The target is a BIG2 domain-containing protein from Vibrio mediterranei.

Target sequence: MTHAVLTTIQMTPALGSVAQNQAEALTAIATYSDTSSSNVTHSVAWISRDNNIVTVTSEGVLTAVREGTTAITAIKDGIISNEADVHVC

Starting binder: MSSKEKEELKKELALLRSNKRRMEKLRKMYYEQLKTNPKLAKQIKKNIKILEEAEKAVDARIAAAEAEL

A model of the two together, with the target as the first chain:
Amino acid sequence: MTHAVLTTIQMTPALGSVAQNQAEALTAIATYSDTSSSNVTHSVAWISRDNNIVTVTSEGVLTAVREGTTAITAIKDGIISNEADVHVC
Amino acid sequence: MSSKEKEELKKELALLRSNKRRMEKLRKMYYEQLKTNPKLAKQIKKNIKILEEAEKAVDARIAAAEAEL
Repeated sequence: MTHAVLTTIQMTPALGSVAQNQAEALTAIATYSDTSSSNVTHSVAWISRDNNIVTVTSEGVLTAVREGTTAITAIKDGIISNEADVHVC
Repeated sequence: MSSKEKEELKKELALLRSNKRRMEKLRKMYYEQLKTNPKLAKQIKKNIKILEEAEKAVDARIAAAEAEL
């Protein structure tokens, strides 16, 4: 059995504009050193850069709260994902 | 360890160090938010703790990779 380590996390979808009081479900896909991948949406830590603009649950569901622009990221095993930029209108 | 294996380990180290630096910047941002947003302090502190644990994980991976070089 080979041991694979986490190398990247890709967040989807790439978000653009989200209306206030709307929710969006995000997905996190991990890629490992053996080139395998898996859905880690429920095992990453989800972080919003500005919780006044967007909040995100541990399940990867964001809620647009207030007009503005911020980003969401996911973290697991010492790897931080790309930022998903979100504009709330 | 082969020359190719050493180069891959060096690439992993660069990735881990870049991730660590981004985590540190994000944690500092949350400390600033604590000063200006006491209404969300509980969520901000939770995010800080998540980043502290992640930084421990990346430090462990860095130390292991450095030991192999």

All structures and binding effects here are model predictions, and experiments might show something different.

What is your call on Leu15Ile: keep, cut or indifferent? Indifferent; predicted binding is flat, so the starting design remains the current lead. In the binder's first helix, Leu15 grazes the target's Thr7 and Ile79. Isoleucine, equally hydrophobic but branched nearer the backbone, rests against Thr7 alone.

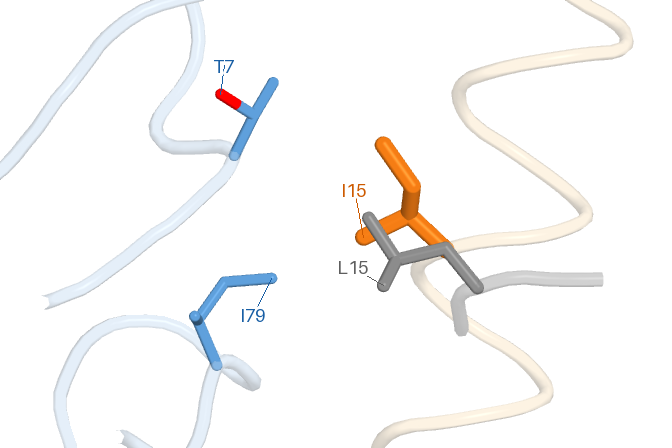
Leu15Ile beside target Thr7 and Ile79, with the old side chain gray, the new one orange and target residues blue. In every panel, a dashed line is a polar contact in that particular model; the discussion ignores those that don't recur across predictions.

Do Leu16Ile, Tyr30Phe, Leu40Phe and Asn47Lys together loosen the binder's hold? No, the predicted hold is about the same. Phe30 still meets target Ile47 but lacks the hydroxyl for a hydrogen bond to the target's Ser48 backbone. Lys47, in the second helix, also leans on Ile47, while positions 16 and 40 change little. The binder's Asn19 and Asn37 lose hydrogen bonds, so gains and losses may cancel.

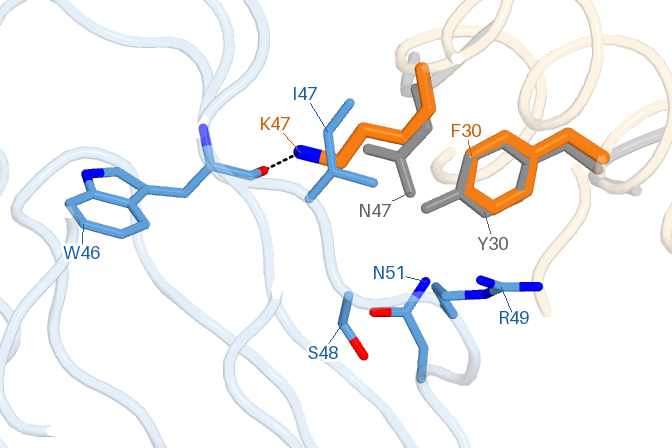
Tyr30Phe and Asn47Lys near target Ile47, Ser48 and Arg49.

How does Leu51Trp affect the favourability of binding? It falls sharply in the prediction, and no reliable bound arrangement emerges. Leu51, in the second helix, nestles against the target's Ile47 and Ile75. Tryptophan's double ring is probably too bulky for that hydrophobic spot.

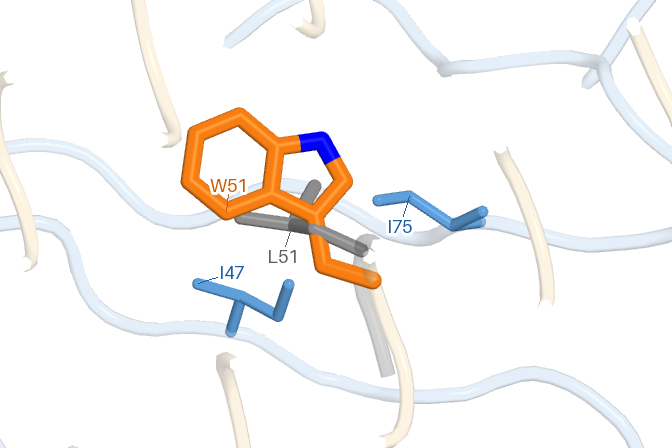
Leu51Trp, overlaid on the earlier design's pose, with target Ile47 and Ile75.

Might the Met29Trp and Asn47Tyr variant be expected to bind more poorly? No; binding should be similar. Trp29 lies against target Arg49, as methionine did, and Tyr47 turns glancing contacts into hydrogen bonds with target Asn51 and the Ser48 backbone. However, the binder's Leu26 and Gln33 let go of Arg49, perhaps offsetting the gain.

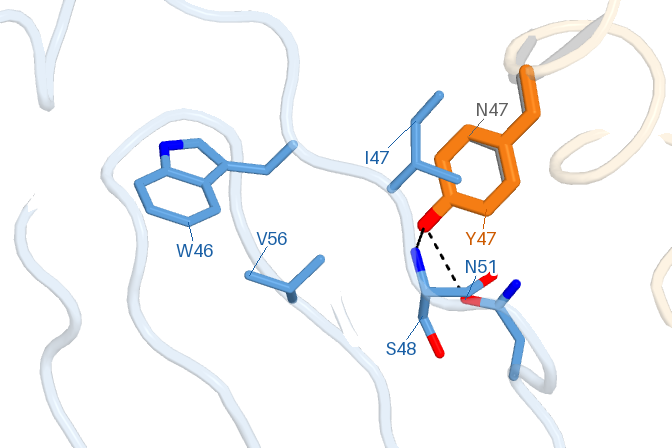
Asn47Tyr with target Ile47, Ser48 and Asn51.

Should a variant with Leu26Met, Asn37Leu, Ala54Thr and Val58Ser bind worse than the current lead? Yes, it is predicted to be far worse, with no trustworthy placement on the target. Leucine cannot reproduce Asn37's hydrogen bond to target Asn52, and serine offers target Gly78 less surface than Val58 did. Leu26's contact with target Arg49 and Ala54's light touch on target Ile75 are also at stake, so no single substitution can be blamed.

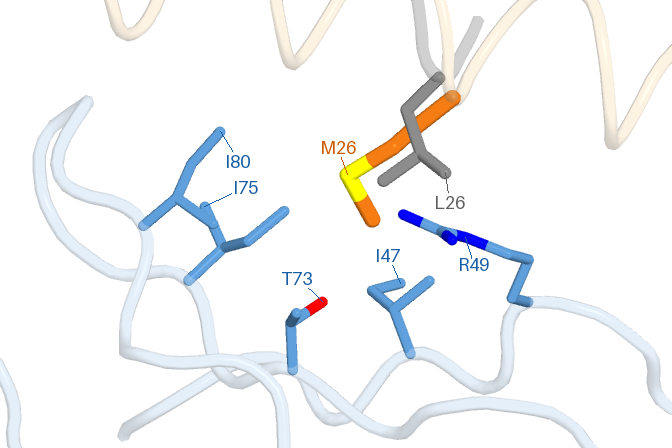
Leu26Met among target Ile47, Arg49, Ile75 and Ile80.

Would Leu15Ile, Ile50Tyr, Leu51Val and Arg61His make this binder worse or better? Much worse, by prediction, and the bound position becomes uncertain. Ile50 and Leu51 both cover target Ile47, and a larger and a smaller replacement may spoil that fit. Histidine is also probably too short for Arg61's hydrogen bonds to the backbone of target Leu6 and Asp77.

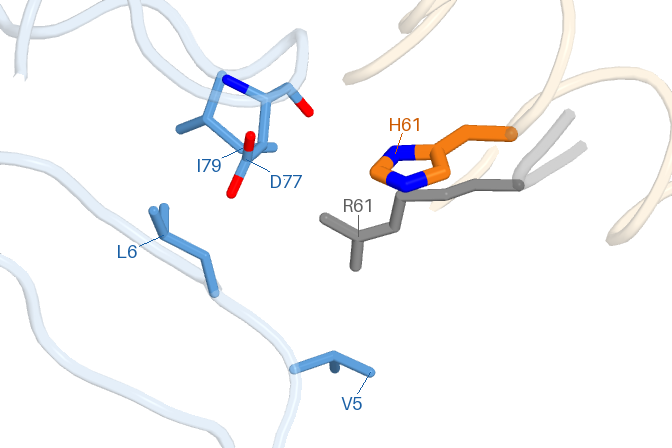
Arg61His near target Leu6 and Asp77.

Keep, cut or indifferent for Lys11Arg with Ala57Ile? Keep; predicted binding improves, and this becomes the current lead. Ala57, in the second helix, only brushes the target's Asp77 and Gly78, whereas the larger isoleucine settles against Asp77. Position 11 makes no lasting target contact either way, so Ile57 is the likelier cause, though it is not tested alone.

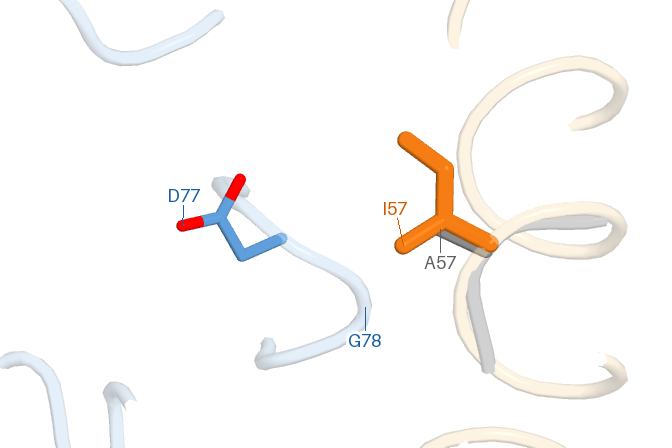
Ala57Ile beside target Asp77 and Gly78.

Does Leu15Ile weaken the hold of this new lead? No, the computed hold is essentially unaffected. Here leucine sits against target Thr7 and Ile79, and isoleucine merely skims them, which suggests this contact matters little.

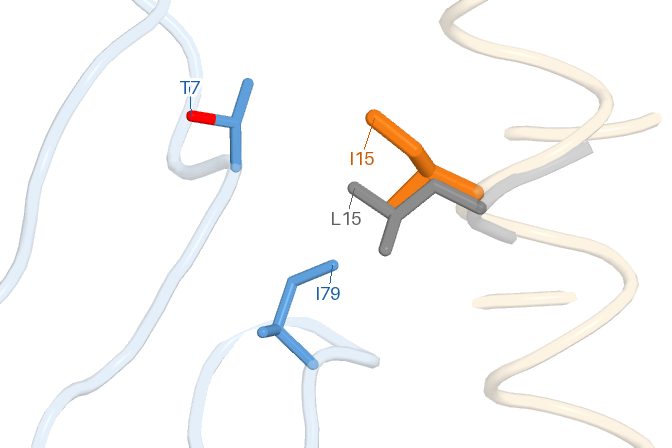
Leu15Ile with target Thr7 and Ile79.

How is the favourability of binding affected by Ala54Arg? It is predicted to drop steeply, leaving no dependable model of the complex. Ala54, in the second helix, lies just within reach of target Ile75 and Gly78. A long, charged side chain may be hard to accommodate beside that nonpolar surface.

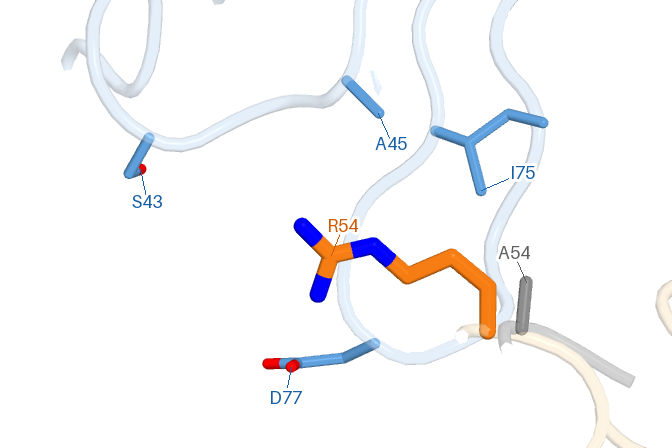
Ala54Arg near target Ala45, Ile75 and Asp77.

Might Tyr30Leu be expected to bind more poorly? No; it should bind better, and it becomes the current lead. Tyr30, in the first helix, covers target Ile47 and Arg49 and hydrogen-bonds to the Ser48 backbone, while leucine makes only faint contacts, so its own interactions do not explain the gain. The neighbours may seat better: the binder's Met23 now reaches target Ile80, Leu26 reaches Ile47 and Gln33 reaches Asp50, although contacts with target Thr7 and Ile79 are lost.

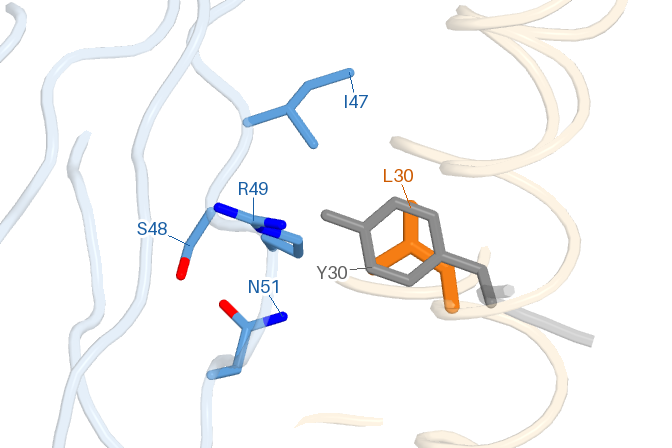
Tyr30Leu with target Ile47, Ser48, Arg49 and Asn51.

Should Leu30Glu, Ile57Tyr and Arg61Pro together bind worse than the current lead? Yes, far worse in the model. Glu30 puts a charge against the target's hydrophobic Ile47, while Tyr57 keeps target Asp77 but loses Gly78. Pro61 gives up arginine's already faint contacts and may disrupt the second helix. Any of these could contribute.

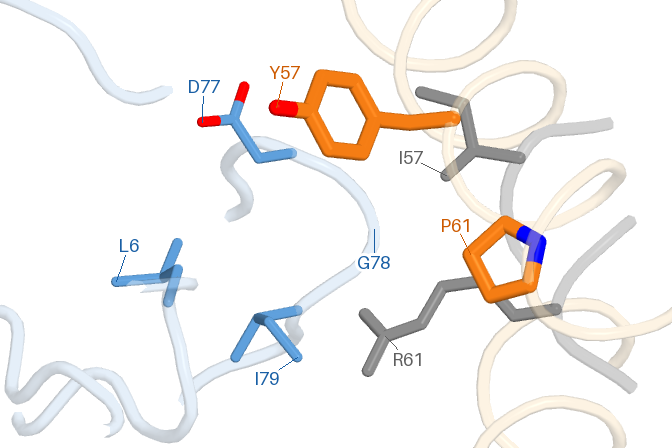
Ile57Tyr and Arg61Pro near target Leu6, Asp77 and Gly78.

Would Leu15Ile, Leu30Phe, Leu40Met and Ala54His make binding worse or better? Better, the prediction says, and all four pass into the current lead. Unlike alanine, His54 lies firmly against target Ile75 and Lys76 and hydrogen-bonds to the Asp77 and Gly78 backbone, so bulk alone seems not to have been arginine's problem. Phe30 restores close contact with target Ile47 and Arg49, Met40 keeps the loop's contact with target Asn51, and Ile15 touches only lightly. The binder's Asn19 and Arg22 also gain hydrogen bonds to the target's Ile80 backbone. The round cannot apportion the credit.

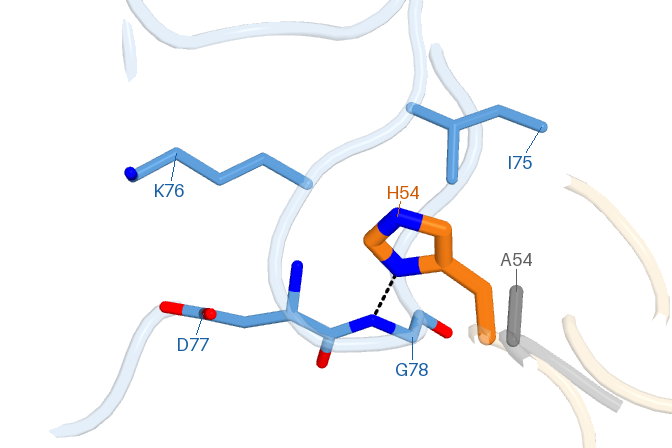
Ala54His with target Ile75, Lys76, Asp77 and Gly78.

What is your call on Ile15Val, Asn19Ser, Asn47Gln and Arg61Lys? Indifferent; modelled binding is flat. The longer Gln47 adds hydrogen bonds to target Ser48 and Asn51. Ser19 keeps its bond to target Ile80 but covers less surface, Lys61 holds target Asp77 but not Leu6, and Val15 changes little. With the binder's Leu51 also leaving target Ile47 and Ile75, the new polar contacts may simply balance the losses.

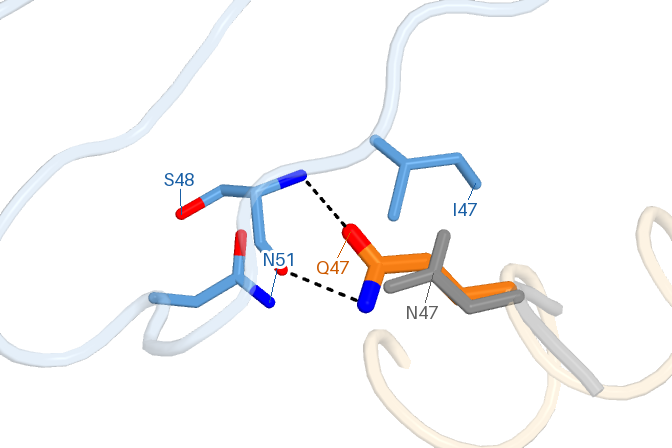
Asn47Gln with target Ile47, Ser48 and Asn51.

Do Glu12Asn, Arg22Lys and Phe30Met reduce the binder's hold? Yes, the predicted hold is greatly reduced. Arg22's forked guanidinium group hydrogen-bonds to the backbone of target Ile80 and Ser81; lysine keeps the charge but makes neither bond. Met30 retains target Arg49 but loses Ile47, and Asn12 drops a faint contact with target Val5. The losses at 22 and 30 look the likeliest causes.

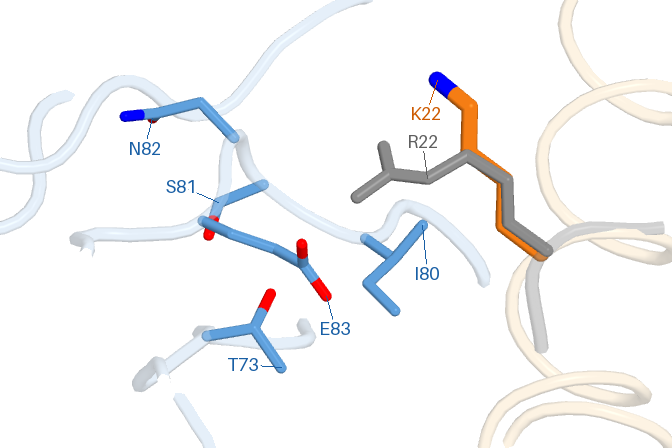
Arg22Lys near target Ile80, Ser81 and Glu83.

How do Leu26Tyr, His54Gln and Ile57Lys affect the favourability of binding? It goes down in the prediction. Tyr26 actually adds contacts, reaching target Thr73 and Ile80 and hydrogen-bonding to Glu83, and Gln54 reproduces histidine's interactions. Lys57, despite its opposite charge, only grazes target Asp77, and the binder's Met23 and Leu51 lose target Ile80 and Ile75 respectively. Weaker hydrophobic contact may outweigh the new bond.

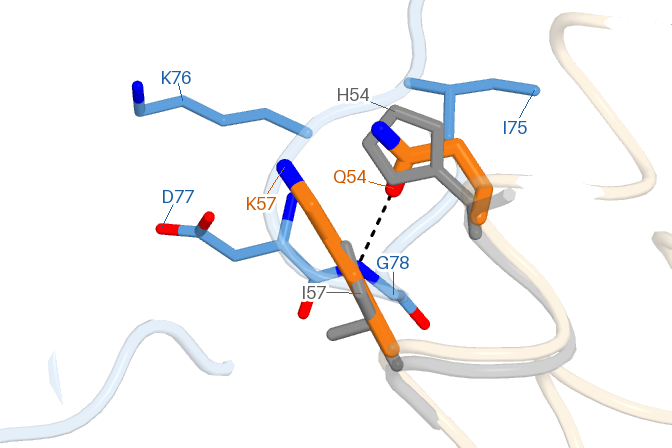
His54Gln and Ile57Lys along target Ile75 to Gly78.

Might Asn19Ala, Met23Leu and Val58Asn be expected to bind more poorly? No; this variant should bind better, and it takes the lead. Leu23 adds target Ile75 to the Gly78 and Ile80 that methionine touched. Asn58 stays against Gly78 and hydrogen-bonds to its backbone, which valine's side chain cannot do. These gains plausibly outweigh Ala19's lost bond to target Ile80 and His54's to Asp77, though none is isolated.

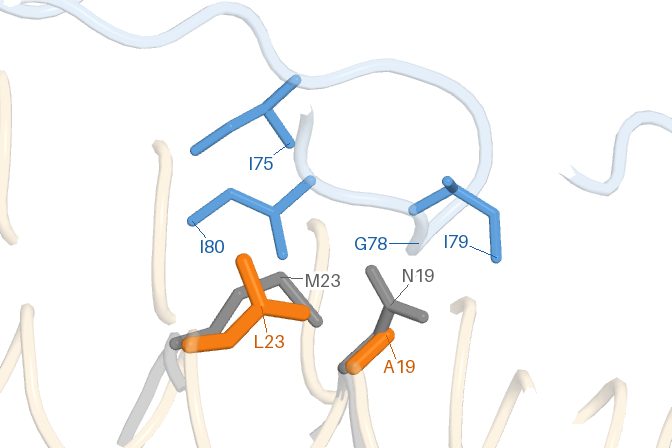
Met23Leu and Asn19Ala with target Ile75, Gly78, Ile79 and Ile80.

That design is the best overall, with a confidently modelled interface and far better predicted binding than the start. It carries Lys11Arg, Leu15Ile, Asn19Ala, Met23Leu, Tyr30Phe, Leu40Met, Ala54His, Ala57Ile and Val58Asn.

Final binder: MSSKEKEELKRELAILRSAKRRLEKLRKMFYEQLKTNPKMAKQIKKNIKILEEHEKINDARIAAAEAEL

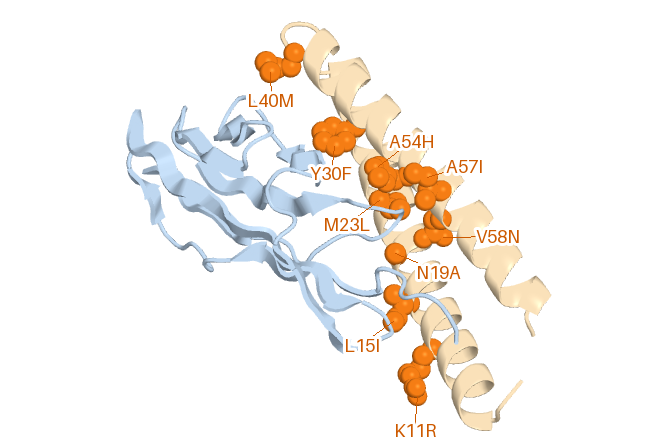
The final complex, with the target pale blue, the binder pale orange and side chains that differ from the start as orange spheres.

For this target, the predictions favor hydrophobic cover for its Ile47, Ile75 and Ile80, supplied by leucine at binder positions 23 and 51 and phenylalanine or leucine at 30. They also favor hydrogen bonds to its exposed backbone: Arg22 to target Ile80 and Ser81, His54 and Asn58 to Gly78, and Arg61 to Leu6 and Asp77, with Ile57 resting alongside Asp77. Binder positions 15, 40 and 47 appear tolerant, and extra hydrogen bonds from 47 bring no net predicted gain in the combinations tried. The clearest things to avoid are tryptophan at 51 and arginine at 54. Lysine at 22 or 57, glutamate at 30 and proline at 61 are also suspect, though each is seen only alongside other substitutions.